# Nanobody design against a HicB-like antitoxin domain

The target is the HicB-like antitoxin of toxin-antitoxin system domain-containing protein.

Target sequence: MEFTAVYIEVPEGFIAFVEELPGVNTQGETLQEARENLQEATAMVLEANRELAEQSLAGKTVVKEQFVPVP

Starting nanobody, numbered sequentially along the chain: QVQLQESGGGLVQAGGSLRLSCAASGSSISIKAMGWYRQAPGKEREFVAGINWDGDTNYADSVKGRFTISRDNAKNTVYLQMNSLKPEDTAVYYCAVLRHWIGGPFYGSTENVDYWGQGTQVTVSS

This is the structural model for those sequences.
Amino acid sequence: MEFTAVYIEVPEGFIAFVEELPGVNTQGETLQEARENLQEATAMVLEANRELAEQSLAGKTVVKEQFVPVP
Amino acid sequence: QVQLQESGGGLVQAGGSLRLSCAASGSSISIKAMGWYRQAPGKEREFVAGINWDGDTNYADSVKGRFTISRDNAKNTVYLQMNSLKPEDTAVYYCAVLRHWIGGPFYGSTENVDYWGQGTQVTVSS
Repeated sequence: MEFTAVYIEVPEGFIAFVEELPGVNTQGETLQEARENLQEATAMVLEANRELAEQSLAGKTVVKEQFVPVP
Repeated sequence: QVQLQESGGGLVQAGGSLRLSCAASGSSISIKAMGWYRQAPGKEREFVAGINWDGDTNYADSVKGRFTISRDNAKNTVYLQMNSLKPEDTAVYYCAVLRHWIGGPFYGSTENVDYWGQGTQVTVSS
């Protein structure tokens, strides 16, 4: 499964988002900065979502496994 | 290297209104996501409102419908219009440049703040 990063050039630099992940948006003065910021923003959202999910599992018997969707 | 200076705070009676301003200098904020946070005595700093570069906004539930965030990129300035003020709105209000415009459970996290302003006191009396 692959994500698609989108960078839109604007006079002040670039705005960026991930098409598959609504709510992951950032910016940079250069394309390289926007790339780095997009990596950070994505990581922050995924970690926050993981932490929230873990809180909901307290006290439950669960099975976890790695999930890689097949194309 | 951006510097943020808030103004417009003060003492106001419950039910009243104030407009906060946040003037940015040193760097353009036109493509930056911006936010307002507040810290009441004895409490942690909490998210109030945010605005991204294209004008999309987000609000804490406690202020939704009463506060309006806006921006004027030509003046490099962000505003917070606060209406129907309540004593529980008493706090130091901070302008912030956000690292990212993100959603989800931690969108108002202080970890997403790149730069803080100096703060302006808002006191709402009964």

All structures and binding effects described here are predicted by computation, not measured in a laboratory.

## Trial 1: Trp101→Tyr

With Trp101→Tyr in the nanobody's CDR3, predicted affinity goes down. Both residues hydrogen-bond, backbone to backbone, with Asn25 in a target strand, but only tryptophan also packs against it. The smaller ring may be a poorer fit to this surface. The starting design remains the template, the best design so far, on which the next trial builds.

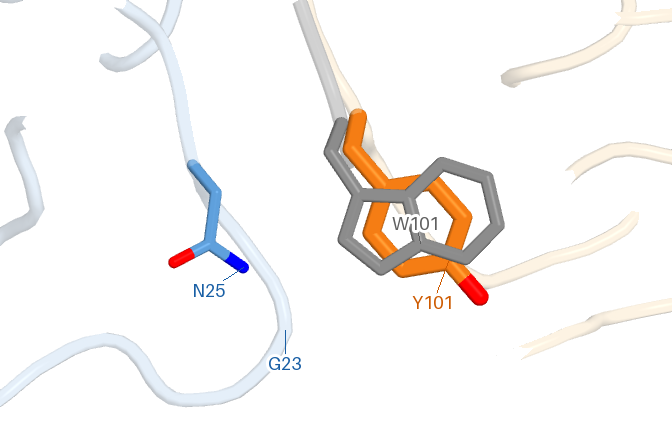
Trp101→Tyr near target Gly23 and Asn25, with the old side chain gray, the new one orange and target residues blue. Only one of the repeated predictions is pictured each time, with dashes for its possible hydrogen bonds; the text counts only contacts that most of the models share.

## Trial 2: Trp101→His and Ile102→Met

The variant carrying Trp101→His and Ile102→Met shows much poorer predicted binding. In the template, Trp101 lies against target Asn25, and its CDR3 neighbor Ile102 rests on Val45 in a target helix. The variant cannot be placed reliably on the target. A smaller, more polar ring and a more flexible chain could each disturb the fit, and their effects cannot be separated.

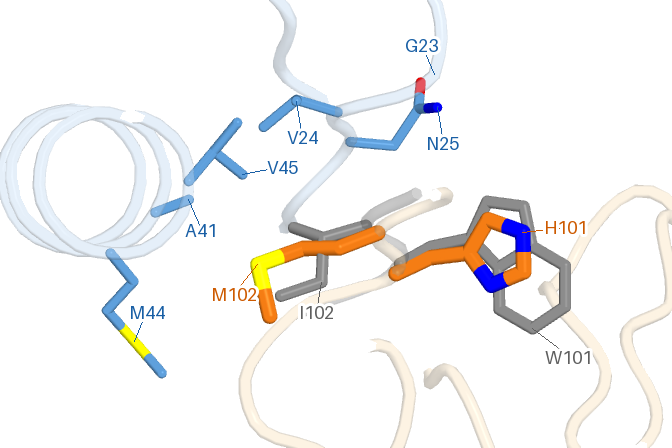
Trp101→His and Ile102→Met near target Gly23, Val24, Asn25, Ala41, Met44 and Val45.

## Trial 3: His100→Tyr

Grafting His100→Tyr onto the template greatly loosens its predicted grip. In CDR3, His100 hydrogen-bonds to target Thr26 and Glu40 and packs against these residues, Asn37 and Ala41, thereby linking strand and helix. Tyrosine yields no dependable model of the complex. Its longer side chain probably cannot reproduce the polar geometry of the compact imidazole ring.

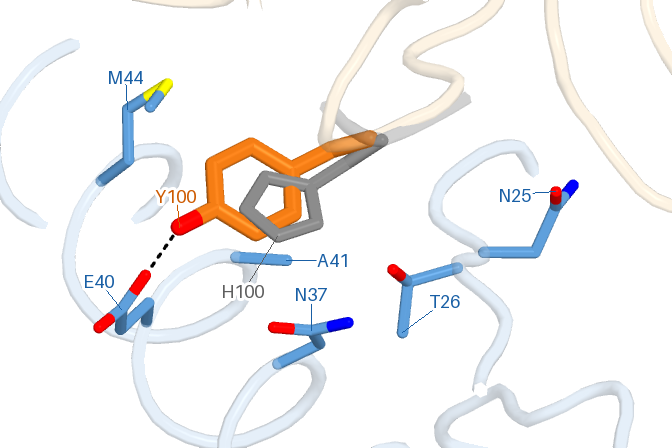
His100→Tyr near target Thr26, Asn37, Glu40 and Ala41.

## Trial 4: Ile31→Ser and Arg99→Tyr

Compared with the template, Ile31→Ser with Arg99→Tyr is predicted to reduce affinity sharply. Ile31 of CDR1 packs against target Glu12 and Gln27, while the backbone of Arg99 in CDR3 hydrogen-bonds to target Thr26 and Gln27. The variant's placement is too uncertain to read contacts from. Serine offers less nonpolar surface and tyrosine might displace the loop, but either substitution could be responsible.

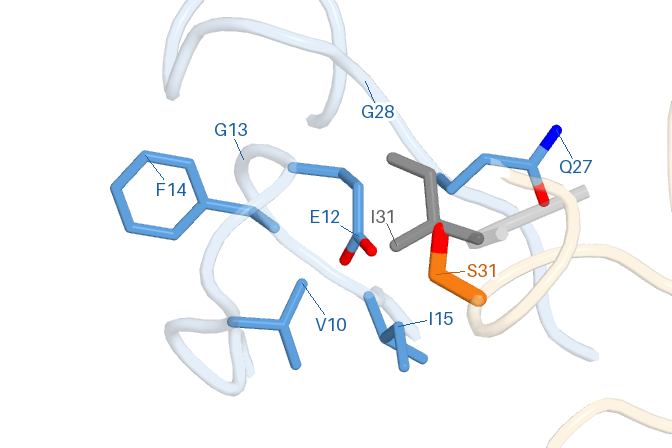
Ile31→Ser near target Val10, Glu12, Ile15 and Gln27.

## Trial 5: His100→Phe

For His100→Phe, computed affinity falls steeply. Phenylalanine lacks the ring nitrogens with which histidine hydrogen-bonds to target Thr26 and Glu40, and again no reliable binding arrangement emerges. Together with the tyrosine result, this suggests that an aromatic ring alone is insufficient here.

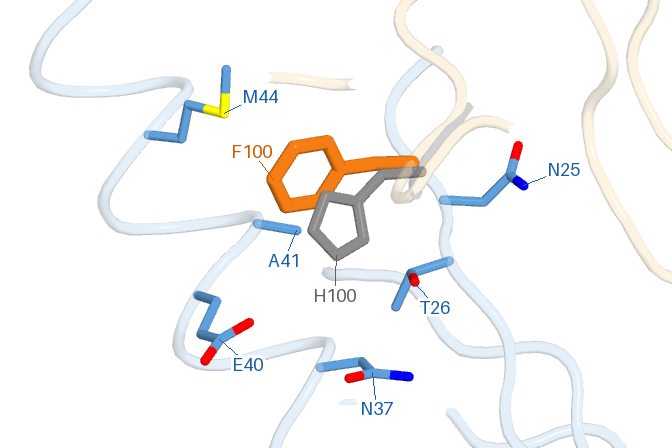
His100→Phe near target Thr26, Asn37, Glu40 and Ala41.

## Trial 6: Trp53→Tyr and Phe106→Pro

The variant with Trp53→Tyr and Phe106→Pro shows better predicted binding. In CDR2, Tyr53 keeps tryptophan's contact with target Ile15 and also reaches target Asn25, to which nanobody Asn52 now hydrogen-bonds. In CDR3, Phe106 lay against target Ala48, whereas proline makes no persistent contact.

The smaller ring may let CDR2 settle against the strands, and proline may restrain CDR3, but neither substitution is tested alone. Both enter the template.

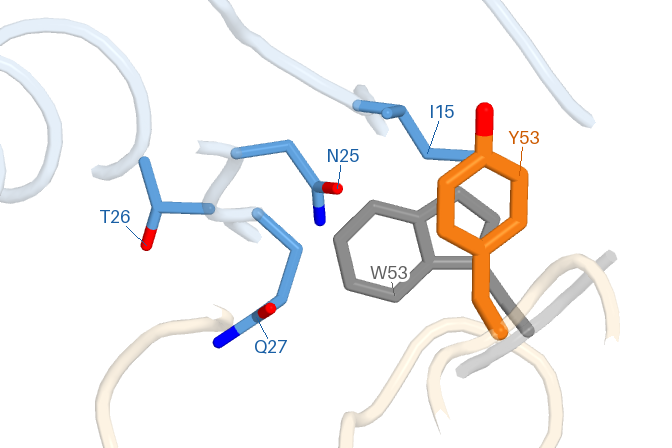
Trp53→Tyr near target Ile15, Asn25, Thr26 and Gln27.

## Trial 7: Trp101→Tyr

Introducing Trp101→Tyr into the new template loosens its modelled hold on the target. As in trial 1, the backbone hydrogen bond with target Asn25 survives while the packing against it disappears. The preference for tryptophan thus persists after the changes at nanobody positions 53 and 106.

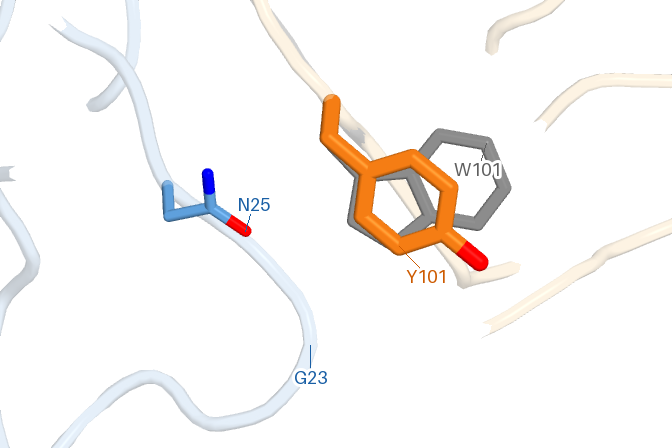
Trp101→Tyr near target Gly23 and Asn25.

## Trial 8: Trp101→Leu

Relative to the template, Trp101→Leu is predicted to reduce affinity greatly. Leucine keeps the backbone bond and packing with target Asn25 and also touches target Ile15 and Thr26. Elsewhere, nanobody Arg99 gains a salt bridge to target Glu40, and Pro106 meets target Met44.

However, nanobody Ser30 loses its hydrogen bond to target Glu12, and both Asn52 and Tyr53 lose their interactions with target Asn25. Tryptophan's broad, flat ring may therefore help position the other loops, a role that leucine's local packing does not fill.

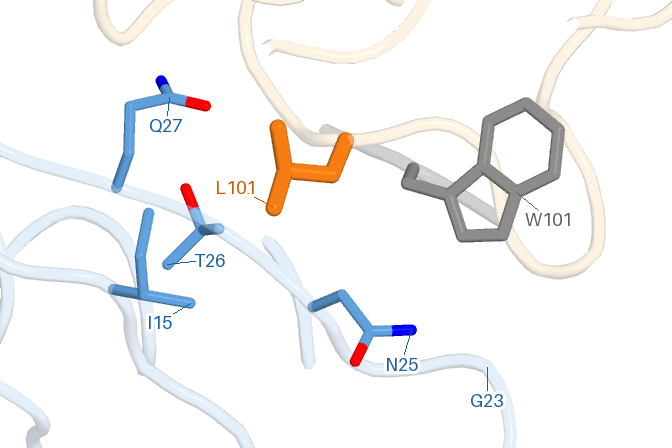
Trp101→Leu near target Ile15, Asn25 and Thr26.

## Trial 9: Leu98→Thr and Trp101→Tyr

With Leu98→Thr and Trp101→Tyr together, predicted affinity is far lower. In the template, Leu98 of CDR3 only grazes target Gln27, while Trp101 bonds and packs with target Asn25. The variant has no trustworthy placement. Tyrosine alone caused a milder decline on this template, so the smaller, polar threonine probably adds to the damage, perhaps by supporting the loop less well.

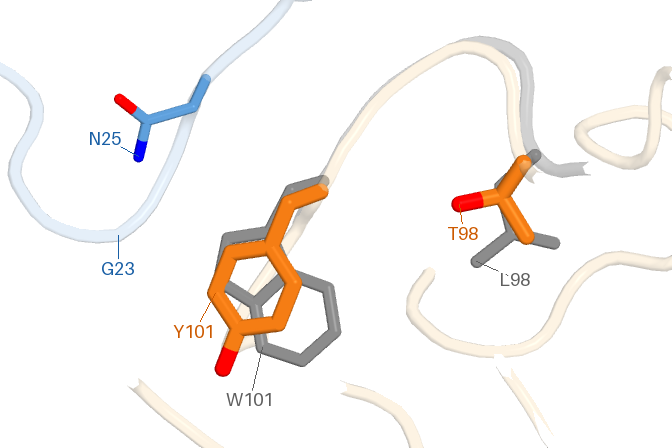
Leu98→Thr and Trp101→Tyr, with target Gly23 and Asn25.

## Trial 10: Leu98→Pro

The Leu98→Pro variant shows much poorer computed binding. Leucine's marginal contact with target Gln27 fades, and nanobody Arg99 gains a salt bridge to target Glu40. These changes do not explain so large a decline. Proline restricts the backbone and lacks an amide hydrogen, so it may distort the approach to the binding segment of CDR3.

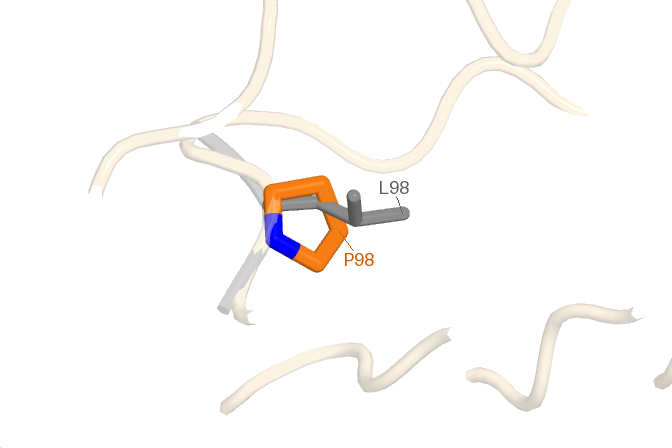
Leu98→Pro, with no target residue close enough to be drawn.

## Trial 11: Gly103→Ser

Grafting Gly103→Ser onto the template improves its predicted grip. This CDR3 position retains its backbone hydrogen bond with Gly23 in a target loop. Serine also packs against Gly23 and hydrogen-bonds to its backbone through the side chain. Farther along, nanobody Pro105 gains contact with target Leu52, and Pro106 with target Met44.

The benefit may come from how the loop settles in this template as much as from the hydroxyl itself. Ser103 is carried forward.

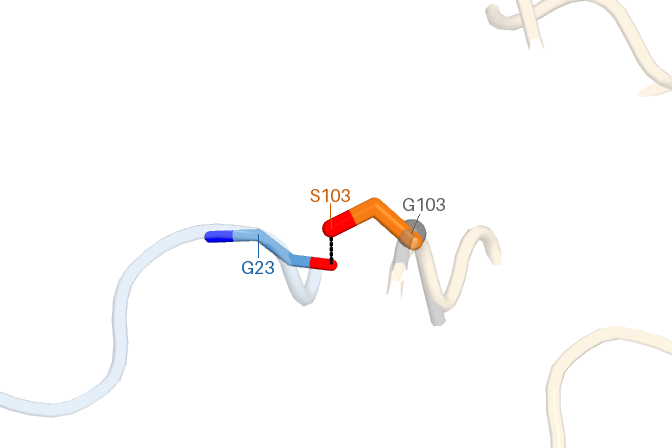
Gly103→Ser beside target Gly23.

## Trial 12: Ser103→Asn

Compared with the template, Ser103→Asn is predicted to leave affinity about the same. Asparagine keeps the backbone bond and packing with target Gly23 but loses the side-chain hydrogen bond. Nanobody Pro105 shifts from target Leu52 to Ala48, and His100 gains contact with target Met44. The site appears to have room for a somewhat larger residue, and the template keeps serine.

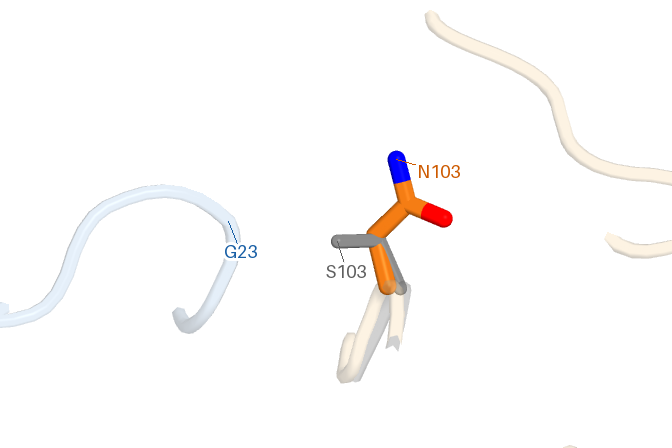
Ser103→Asn beside target Gly23.

## Trial 13: Ser103→Ala

For Ser103→Ala, predicted affinity is essentially flat. Alanine removes the hydroxyl and its hydrogen bond while preserving the backbone bond and packing with target Gly23. The hydroxyl evidently contributes little, perhaps because water serves it equally well as a partner. The template is unchanged.

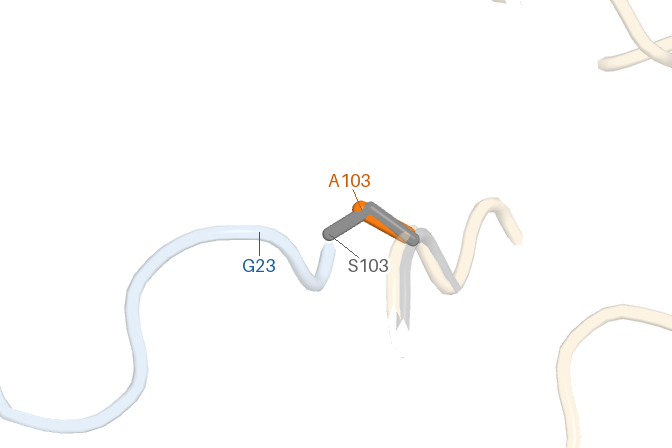
Ser103→Ala beside target Gly23.

## Trial 14: Asn112→Arg

The Asn112→Arg variant shows far poorer predicted binding. Asn112, late in CDR3, packs against Met44 in the target helix, whereas arginine scarcely reaches it. Nanobody Lys32 also loses contact with target Gln27, although Arg99 forms a salt bridge to target Glu40. A long, charged side chain probably suits the nonpolar methionine poorly and may shift the surrounding loops.

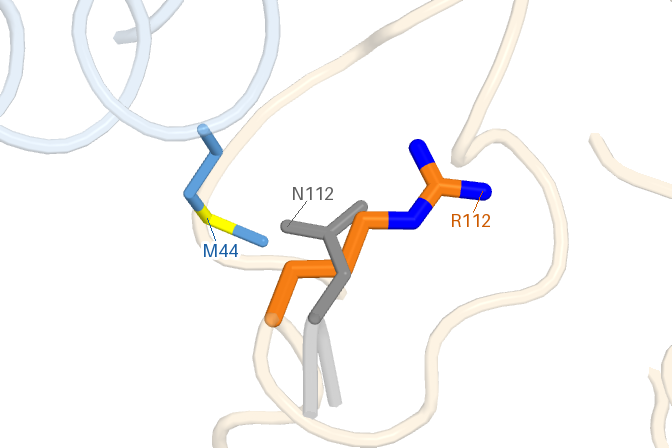
Asn112→Arg beside target Met44.

## Trial 15: Lys32→Tyr and His100→Leu

Placing Lys32→Tyr and His100→Leu in the template greatly loosens its modelled grip. In CDR1, Tyr32 keeps lysine's packing against target Gln27 and adds a hydrogen bond to target Glu29. Leu100 lies against target Ala41, Met44 and Val45, giving up histidine's hydrogen bonds to Thr26 and Glu40.

Nanobody Pro105 and Pro106 lose their helix contacts, while Ser30, Arg99 and Tyr107 gain interactions with target Glu12, Glu40 and Met44, respectively. Losing histidine's polar link is a plausible cause, although the effect of Tyr32 is not isolated.

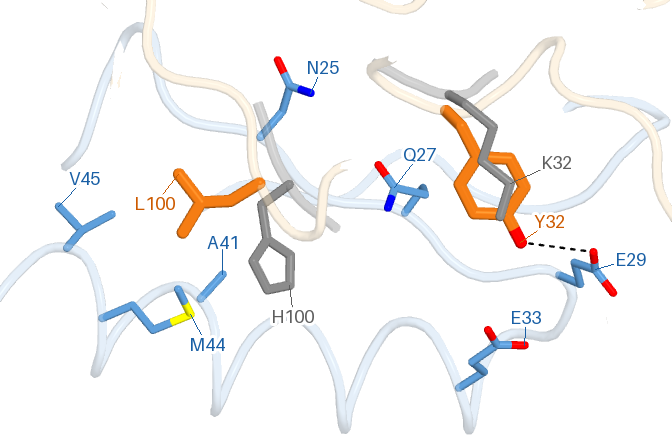
Lys32→Tyr and His100→Leu near target Gln27, Glu29, Ala41, Met44 and Val45.

## Trial 16: Ile102→Phe

Against the template, Ile102→Phe is predicted to enhance affinity. Isoleucine at this stage packs against target Met44 and Val45. Phenylalanine keeps these contacts and extends to target Val24 in the strand and Ala41 in the helix. All are nonpolar, so the larger ring probably fills a hydrophobic recess more completely. Phe102 joins the template.

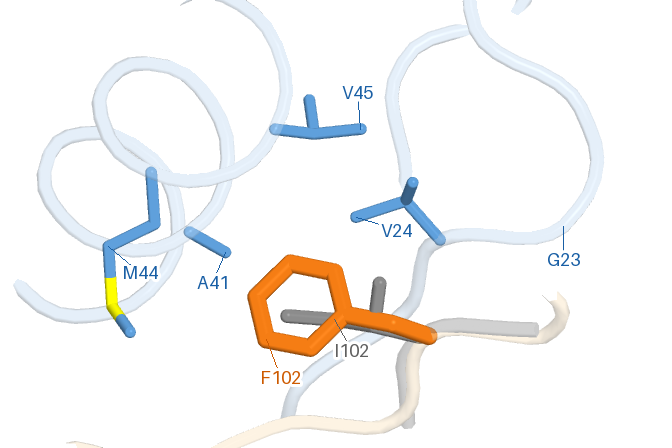
Ile102→Phe near target Val24, Ala41, Met44 and Val45.

## Trial 17: Lys32→Val and His100→Arg

With Lys32→Val and His100→Arg, computed affinity drops sharply. Val32 still packs against target Gln27. Arg100 forms a salt bridge to target Glu40 and touches Ala41 and Met44, but lacks histidine's contacts with Thr26 and Asn37. Nanobody Arg99 gains bonds to target Asn37 and Glu40, while Asn112 leaves target Met44.

Charge pairing apparently cannot replace histidine's fit between strand and helix, though valine may share responsibility.

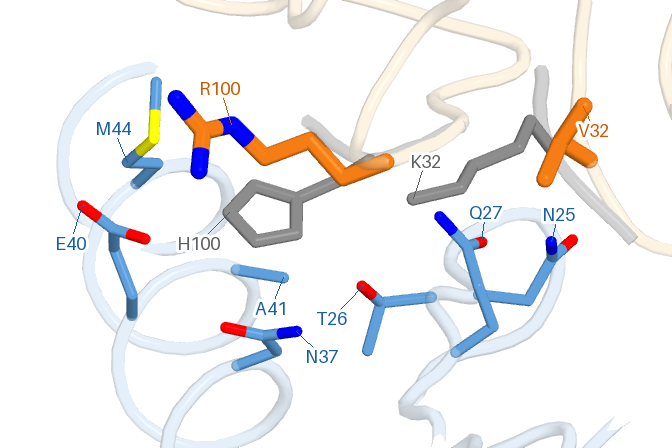
Lys32→Val and His100→Arg near target Thr26, Gln27, Asn37, Glu40, Ala41 and Met44.

## Trial 18: Ser103→Gly

The Ser103→Gly variant shows roughly unchanged predicted binding. Glycine loses serine's packing against target Gly23 but keeps the backbone hydrogen bond. The contacts do not explain why serine helps in trial 11 yet is dispensable here. Phe102, now adjacent, may hold the loop sufficiently well. The template retains serine.

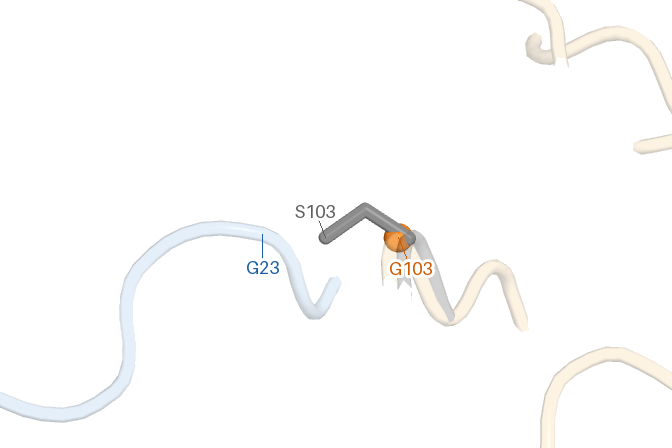
Ser103→Gly beside target Gly23.

## The resulting design

The best design is the template established in trial 16, carrying Trp53→Tyr, Ile102→Phe, Gly103→Ser and Phe106→Pro. It is predicted to bind far better than the starting nanobody, and its interface is modelled with confidence.

Final sequence: QVQLQESGGGLVQAGGSLRLSCAASGSSISIKAMGWYRQAPGKEREFVAGINYDGDTNYADSVKGRFTISRDNAKNTVYLQMNSLKPEDTAVYYCAVLRHWFSGPPYGSTENVDYWGQGTQVTVSS

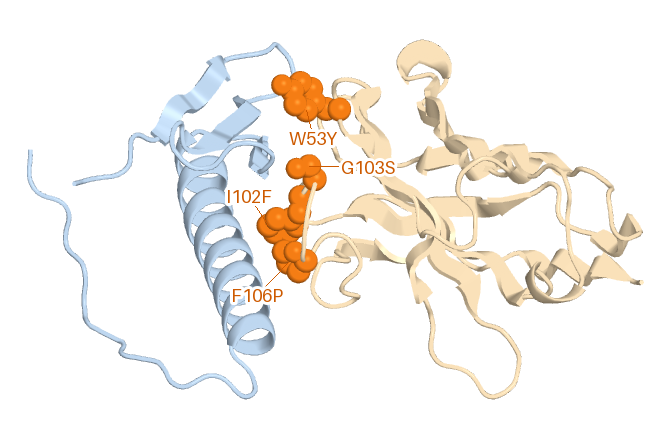
The final complex, with the target pale blue, the nanobody pale orange and the side chains that differ from the start as orange spheres.

## What the target asks of a binder

The predictions favor a CDR3 that runs along the target's strand while reaching across to its helix. The backbones of nanobody residues 99, 101 and 103 hydrogen-bond along the target from Gln27 to Gly23. Position 100 favors histidine, linking target Thr26 and Glu40, and position 101 favors tryptophan against target Asn25. Position 102 favors a large hydrophobic ring among target Val24, Ala41, Met44 and Val45. Position 103 is tolerant, accepting serine, alanine or asparagine, and glycine in the presence of Phe102.

Around this core, nanobody Ser30, Ile31 and Lys32 engage target Glu12, Ile15 and Gln27, and Asn52 and Tyr53 cover the surface at target Asn25 and Ile15. Nanobody Pro105, Pro106 and Asn112 rest on the helix at target Leu52, Ala48 and Met44. Tyr53 and Pro106 are supported only as a pair.

The predictions disfavor replacing His100, shrinking Trp101, putting arginine at 112 or disturbing Leu98, despite its slight contact. New interactions are not enough in themselves: the salt bridge from nanobody Arg99 to target Glu40 appears repeatedly in variants predicted to bind much worse. The favored designs add packing while preserving the backbone bonds and the histidine link.